Interviewer: Which surface of the target, a peptidase inhibitor family I36 protein from Acrocarpospora, does the binder cover?

Designer: It covers a patch of strands and neighbouring loops, where aromatic side chains lie beside polar ones. The 68-residue minibinder meets it with its second and third helices and the loop between them. All structures and binding effects here are computed, not measured.

Interviewer: The target sequence is: MPGKWVRTALAVAAATVLLPAPANAATPCPFPGPLCLYDGPSFTGTVFTASALNPATGVCVDLTAHGWGGGRVKSAINRNTKTAVLYNSTNCTLSGPFQYIFPNQLVSPVGLTANSAYVY

The starting binder is: NMTVVEIVEEFIENTQEDSVEEVQREFQELMTELVKGGMKITLKEMPEVTDLIDEHLAELKRRAAAAQ

Predicted structure:
């Protein structure tokens, strides 16, 4: 990751001595296509990315199987063109709360304890 | 009884909102209330519902871009 995970690029080895820190945060979820889940608010902390091998059908991801269940997800961004869904269940069922994460929507805080996600 | 797909089709046809953010909020509220009321949504129906709302939101975005 970029250290404060941001950049970019750049730049600028000869000027490393005196370049000011960037005044702004990195663009969160700087990847085309995945659902990005963050374990801190406002897209901070560690990121978990998910996308389907078959985008036409999508896939249910059991977040608990990856260590990302149980309230770890605090914020989310969906860089896919199709809407993702977070579920309280572990198997993408509507037996409890659920939340749509629309394309390019920035969501903080996530409004449920997410244990699975349907992604494309 | 209407299926969830038919209900979402009717929501899209009858919504008067042109704001992407408002439609997103209203859609989430609709789906939440349907599930609270006992609607069962199958794994087959889930992508059908998603396709409908995604196409509508994409159309709203195209209209907003054309108006600028």
């Amino acid at each position: 990751m970029p250290g404060k995970w941001v950049r970019t690029a750049l730049a600028v080895a000869a000027a490393t001595v005196l370049l000011p820190a960037p005044a702004n945060a990195a663009t969160p979820c700087p990847f085309p296509g995945p659902l990005c889940l963050y374990d801190g608010p406002s897209f901070t902390g560690t990121v978990f990315t998910a996308s389907a091998l078959n985008p036409a059908t999508g896939v249910c991801v059991d977040l608990t199987a990856h260590g990302w269940g149980g309230g770890r997800v605090k914020s989310a961004i969906n860089r896919n063109t199709k809407t993702a869904v977070l579920y309280n269940s572990t198997n993408c069922t509507l037996s409890g709360p659920f939340q749509y994460i629309f394309p390019n929507q920035l969501v903080s805080p996530v409004g449920l304890t997410a244990n699975s996600a349907y992604v494309y | 009884n209407m299926t969830v797909v038919e209900i979402v089709e009717e929501f899209i046809e009858n919504t008067q909102e042109d704001s992407v953010e408002e439609v997103q909020r209203e859609f989430q509220e609709l789906m939440t209330e349907l599930v609270k009321g006992g609607m069962k949504i199958t794994l087959k129906e889930m992508p059908e519902v998603t396709d409908l709302i995604d196409e509508h939101l994409a159309e709203l975005k195209r209209r907003a871009a054309a108006a600028q």

What does I53Q do in the binder's third helix?

Designer: Computed binding goes down sharply. Ile53 only grazes target Phe102, yet the mutant cannot be placed reliably on the target. That light contact hardly explains the loss, though isoleucine may help support the binder's own fold.

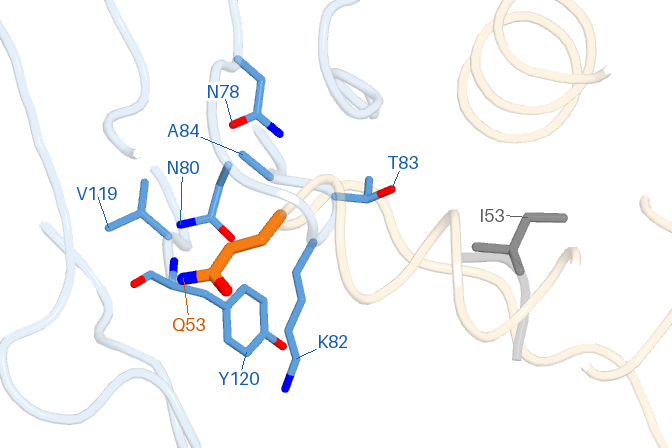
I53Q overlaid on the earlier pose near target Lys82, Thr83 and Tyr120, with the old side chain gray, the new one orange and target residues blue. These views use one predicted model apiece and draw its polar contacts as dashes; some don't hold up in repeat predictions, and the text doesn't count them.

Interviewer: What about Q24L+L57S, in the second and third helices?

Designer: Predicted affinity is much lower. Binder Gln24 and Leu57 both rest against target Phe102, and the mutant has no dependable pose. One edit removes an amide and the other shrinks a hydrophobic side chain, so either could disturb the fit around that ring.

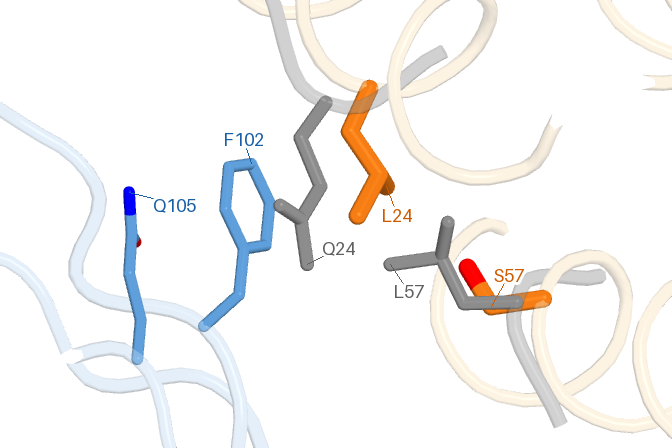
Q24L+L57S with target Phe102 and Gln105.

Interviewer: And Q28R+L57W, on the same two helices?

Designer: Computed binding falls a long way. Binder Gln28 hydrogen-bonds to the backbone of target Tyr100 while Leu57 meets target Phe102, but the mutant's placement is uncertain. Arginine may miss that bond, or tryptophan may crowd the ring.

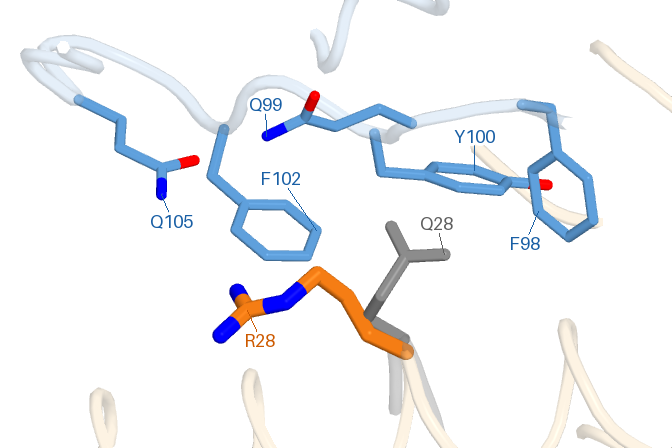
Q28R with target Phe98, Gln99 and Tyr100.

Interviewer: How does I41F+D51V fare, in the connecting loop and third helix?

Designer: Predicted affinity is much higher, and this mutant becomes the incumbent, the best design so far and the base for further edits. Binder residue 41 lies against target Leu94 before and after. Asp51 brushes target Lys82, whereas Val51 has no lasting contact. Both edits add hydrophobic surface, but the contacts do not explain the gain or show which edit supplies it.

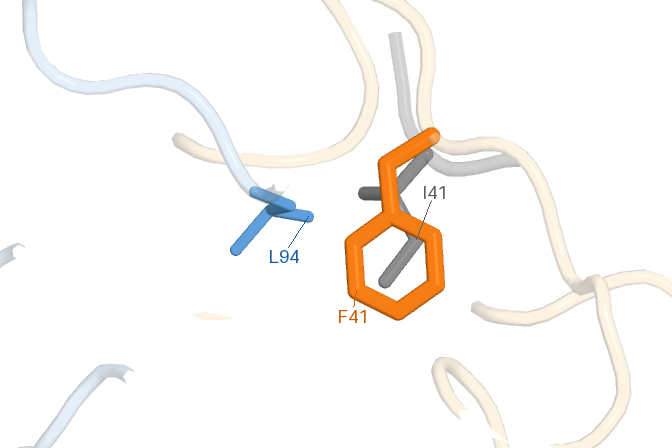
I41F beside target Leu94, with the old binder overlaid on the new pose.

Interviewer: What happens with Q24F+D54M?

Designer: There is a large drop in computed binding. Asp54, in the third helix, sits against target Lys82 and Thr83 and hydrogen-bonds to both the backbone and side chain of Thr83. Methionine cannot reproduce those bonds. However, binder Gln24 is also replaced beside target Phe102, and with no reliable pose the blame cannot be divided.

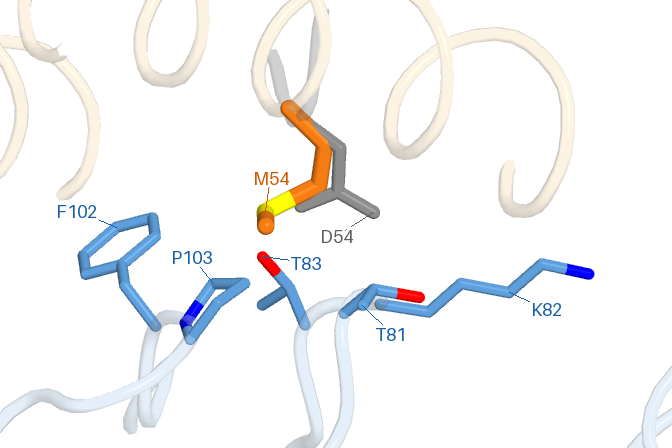
D54M overlaid on the earlier pose, with target Lys82, Thr83 and Phe102.

Interviewer: What does V35W do in the second helix?

Designer: Predicted affinity is about the same, so Val35 stays. Valine nestles against target Leu94 and Phe98. Tryptophan instead hydrogen-bonds to the Leu94 backbone and spreads over Gly96, Pro97 and Phe98. There appears to be room for a large ring here, without a net benefit.

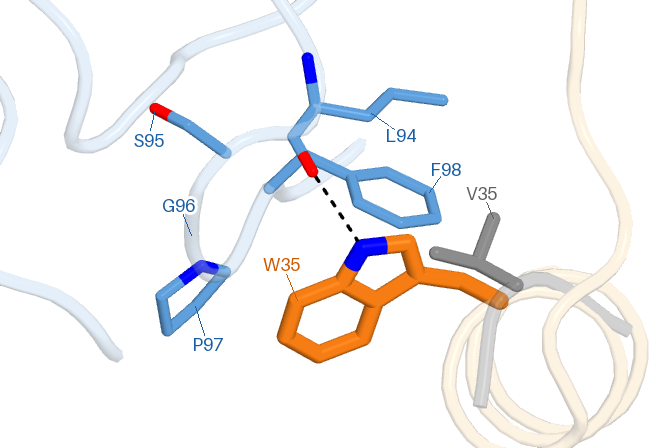
V35W with target Leu94, Gly96, Pro97 and Phe98.

Interviewer: And M46T, in the third helix?

Designer: Computed binding is essentially unchanged, and the incumbent keeps Met46. Methionine skims target Tyr87, while the shorter threonine meets Tyr118. Binder Leu43 also reaches target Tyr118, Pro47 settles against target Tyr120, and Thr50 hydrogen-bonds to that same tyrosine. Extra contacts do not necessarily add predicted affinity.

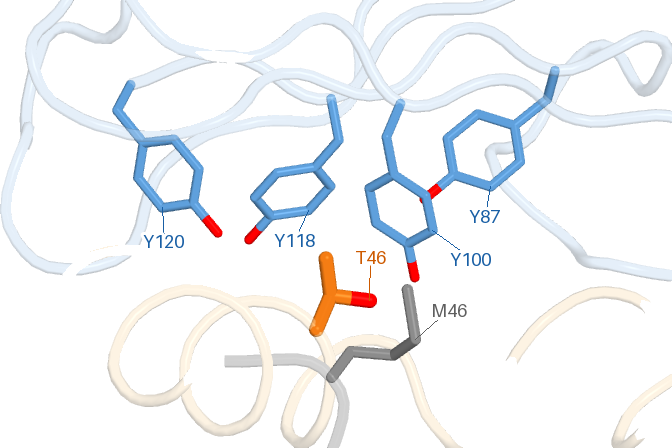
M46T with target Tyr87, Tyr118 and Tyr120.

Interviewer: How does Q24Y+L57Y compare with the incumbent?

Designer: Its predicted affinity is far lower. The original glutamine and leucine both touch target Phe102, but with two tyrosines no convincing arrangement emerges. Aromatic rings can stack, although here they may be too bulky to fit.

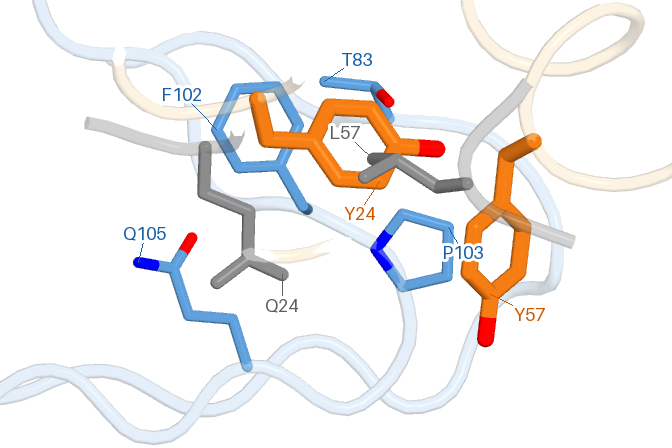
Q24Y+L57Y with target Thr83, Phe102, Pro103 and Gln105.

Interviewer: What about E21S, in the second helix?

Designer: Computed binding goes down steeply. Neither Glu21 nor Ser21 holds a steady contact with the target, so the interface offers no explanation. Serine favors helices less than glutamate and also removes a charge, which might matter indirectly.

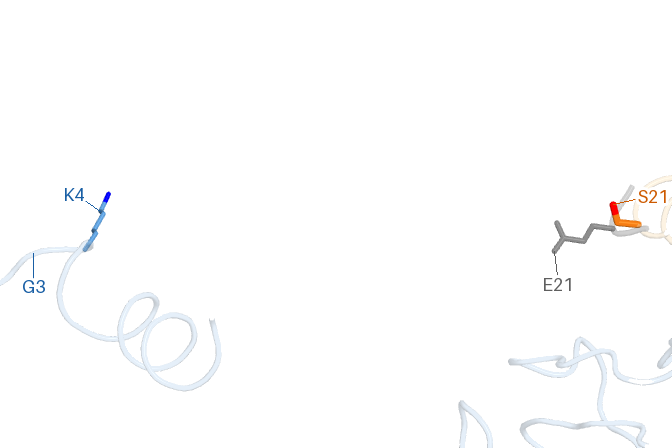
E21S with target Gly3 and Lys4.

Interviewer: What does Q24I do by itself?

Designer: It leaves predicted affinity much lower. Gln24 lies against target Phe102, and the isoleucine mutant has no trustworthy placement. An edit at this position alone can therefore upset the model. Isoleucine branches close to the backbone and lacks a polar tip, so either shape or polarity could be responsible.

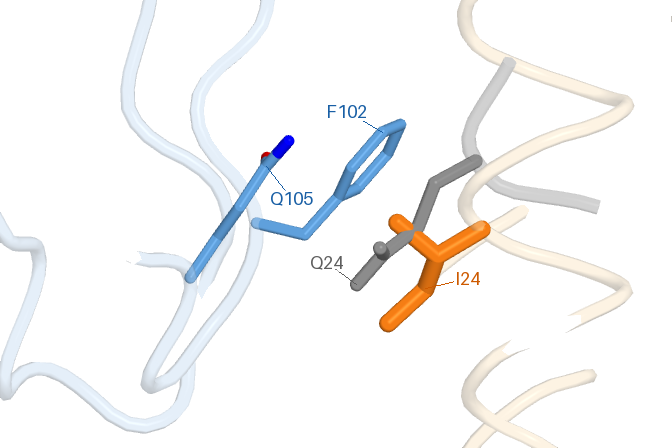
Q24I with target Phe102 and Gln105.

Interviewer: And E21S+Q24E?

Designer: Computed binding goes down, though less than with E21S alone. Binder residue 21 still has no regular partner, and Glu24 keeps glutamine's contact with target Phe102, plausibly because their shapes are so similar. Q24E seems to soften the cost of Ser21, but its effect alongside Glu21 is unknown. Neither edit is kept.

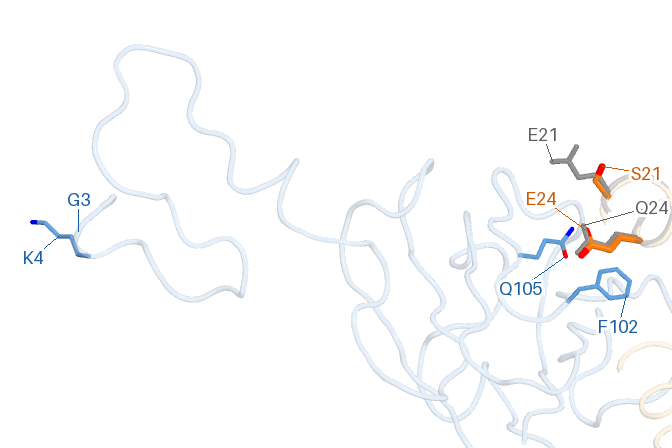
E21S+Q24E with target Gly3, Lys4, Phe102 and Gln105.

Interviewer: How does L57K fare?

Designer: Predicted affinity is far lower. Leu57 offers target Phe102 a compact hydrophobic surface, and with lysine the binder has no well-defined position. A flexible, charged side chain is probably a poor substitute against that ring.

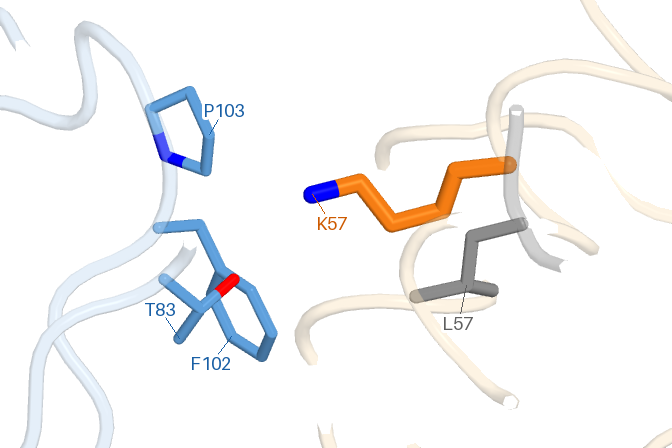
L57K with target Thr83, Phe102 and Pro103.

Interviewer: What comes of Q24H+T50F?

Designer: Computed binding drops heavily. In the incumbent, Gln24 meets target Phe102, and Thr50, in the third helix, meets target Thr83. The mutant's pose is too uncertain to assign contacts. Both edits introduce rigid rings, and either might crowd its neighbour.

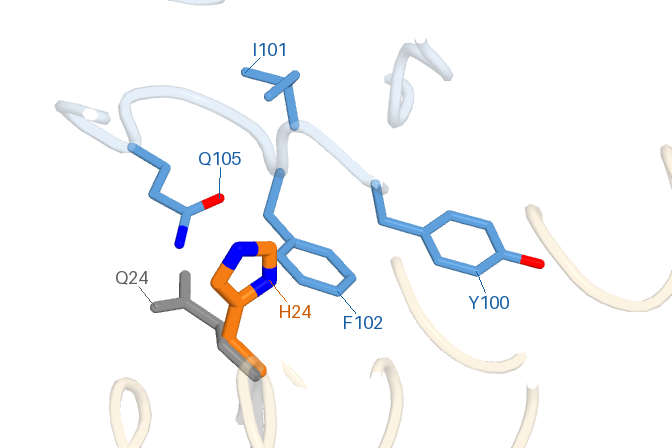
Q24H overlaid on the earlier pose, with target Tyr100, Phe102 and Gln105.

Interviewer: And Q24N+D54E?

Designer: That pair gives much lower predicted affinity, with no reliable pose. Each edit keeps its functional group but changes its reach by one carbon. Asn24 may fall short of target Phe102, or Glu54 may overshoot the hydrogen bonds that aspartate makes with target Thr83. Similar chemistry is apparently not enough.

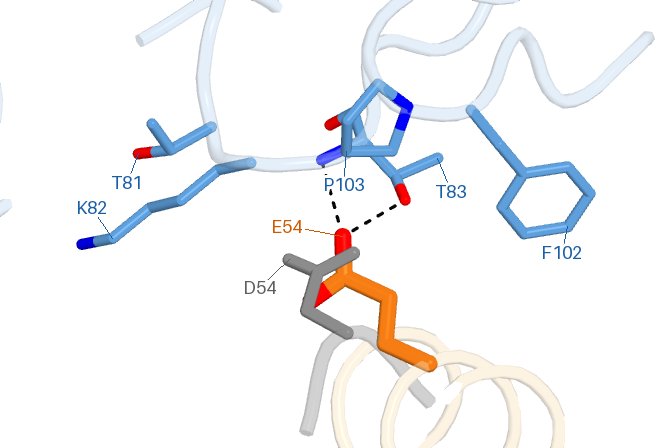
D54E with target Thr81, Lys82 and Thr83.

Interviewer: What is the effect of I53Y?

Designer: Computed binding goes down a great deal. The incumbent's Ile53 makes only glancing contact with target Thr83 and Phe102, and the mutant cannot be docked with confidence. Since glutamine also does badly here, the position may need an aliphatic side chain to brace the helices.

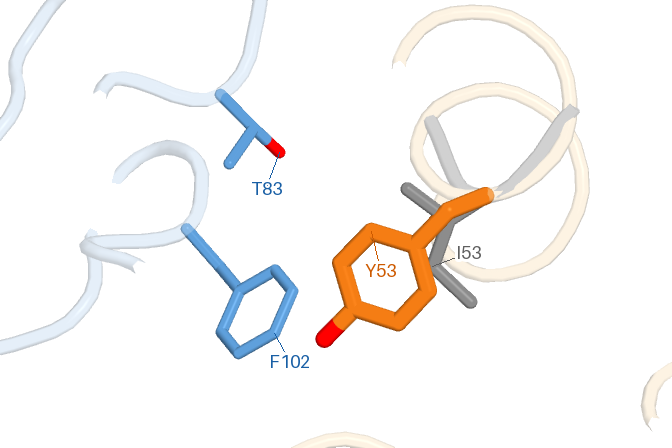
I53Y overlaid on the earlier pose, with target Thr83 and Phe102.

Interviewer: What does P47I do in the third helix?

Designer: Computed binding goes up, making this the new incumbent. Pro47 just brushes target Tyr120, whereas Ile47 packs against Tyr118. Binder Leu43 also gains contact with target Tyr118, and Met46 with target Leu94. Isoleucine offers the ring a hydrophobic partner and restores the backbone NH that proline lacks, which may help the helix settle.

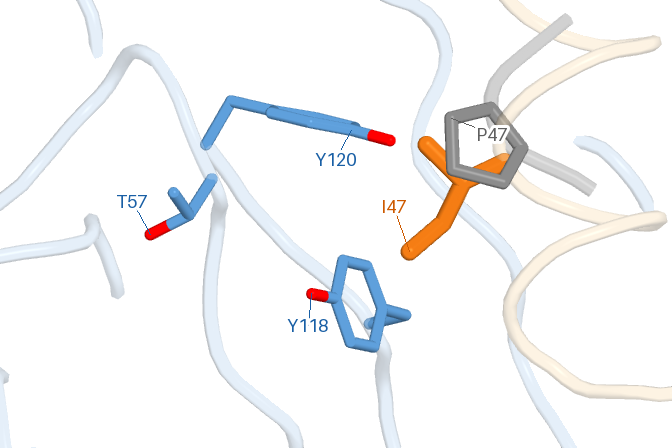
P47I with target Thr57, Tyr118 and Tyr120.

Interviewer: And F41I, which restores the starting loop residue?

Designer: Predicted affinity is higher, and the edit joins the incumbent. Both side chains rest on target Leu94, so the contacts do not distinguish them, though the smaller one may fit more comfortably. This hints that D51V drove the earlier paired gain, but Ile47 is now present and could alter the loop's preference.

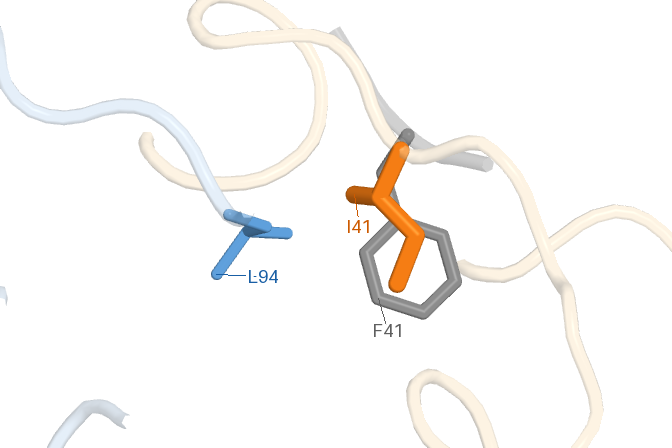
F41I with target Leu94.

Interviewer: What about L34A, in the second helix?

Designer: Computed binding holds roughly level, and Leu34 is retained. Neither leucine nor alanine touches the target consistently, and both suit a helix, which may be why the edit matters so little.

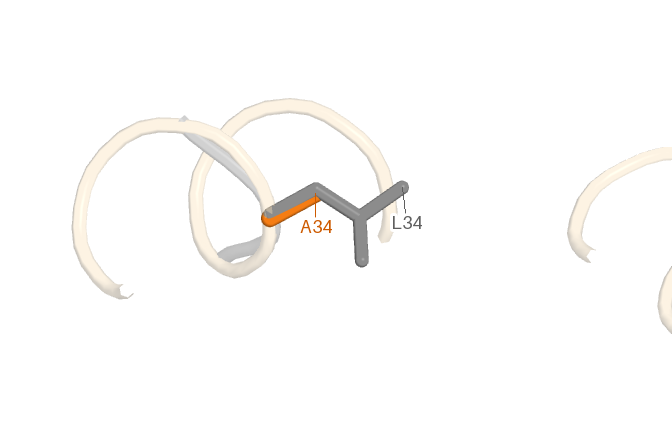
L34A, with no target residue near enough to be drawn.

Interviewer: How does I41N fare?

Designer: Predicted affinity is lower, so Ile41 stays. Isoleucine packs against target Leu94, while asparagine scarcely reaches it, and binder Met46 loses its contact with target Tyr87. A polar amide probably suits that leucine less than a hydrophobic side chain does.

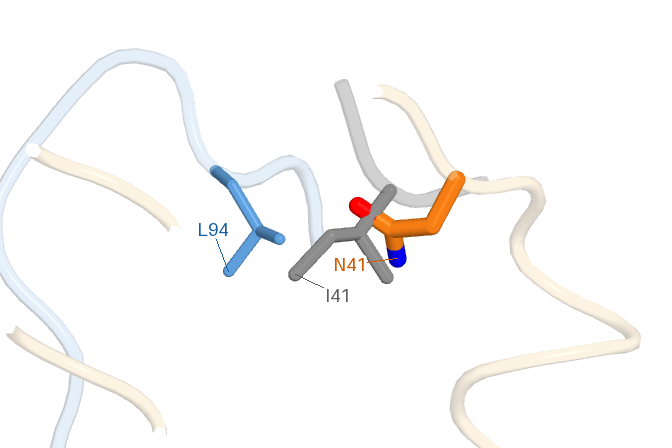
I41N with target Leu94.

Interviewer: Which design is best overall?

Designer: The one carrying P47I+D51V, with residue 41 back at isoleucine. Its predicted affinity is much higher than the starting binder's, and its interface is modelled with confidence.

Its sequence is: NMTVVEIVEEFIENTQEDSVEEVQREFQELMTELVKGGMKITLKEMIEVTVLIDEHLAELKRRAAAAQ

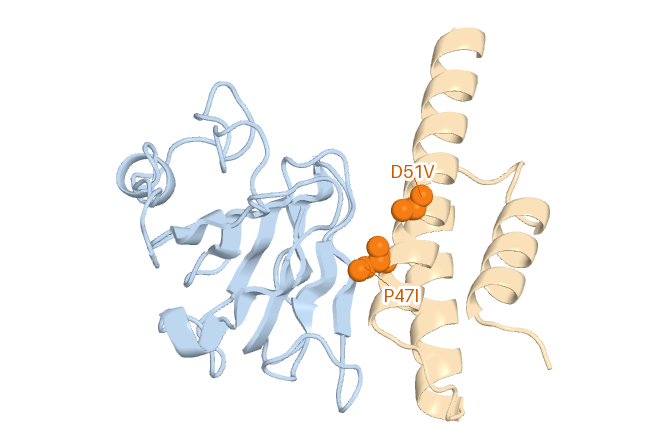
The whole final complex, with the target pale blue, the binder pale orange and the side chains from P47I+D51V as orange spheres.

Interviewer: What does this target want from a binder?

Designer: The predictions favor closely fitted cover for its aromatic residues. Binder Gln24, Phe27 and Leu57 surround target Phe102, while Phe27, Met31 and Val35 between them cover target Tyr100, Phe98 and Leu94. Aliphatic side chains extend that surface, with binder Ile41 on target Leu94, Met46 on target Tyr87 and Leu94, and Leu43 and Ile47 on target Tyr118.

They also favor keeping the polar anchors. Binder Gln28 hydrogen-bonds to the backbone of target Phe98 and Tyr100, and Asp54 to target Thr83, with binder Thr50 packed alongside. Those three binder residues change only in paired edits, so their individual importance is inferred. Valine appears preferable to aspartate at binder position 51, for reasons the contacts leave open.

On the binder, the predictions argue against isoleucine at 24, lysine at 57, asparagine at 41 and proline at 47, and probably against bulky rings at 24 and 57. They also favor leaving Glu21 and Ile53 in place, since residues with little or no target contact can still matter greatly to computed binding.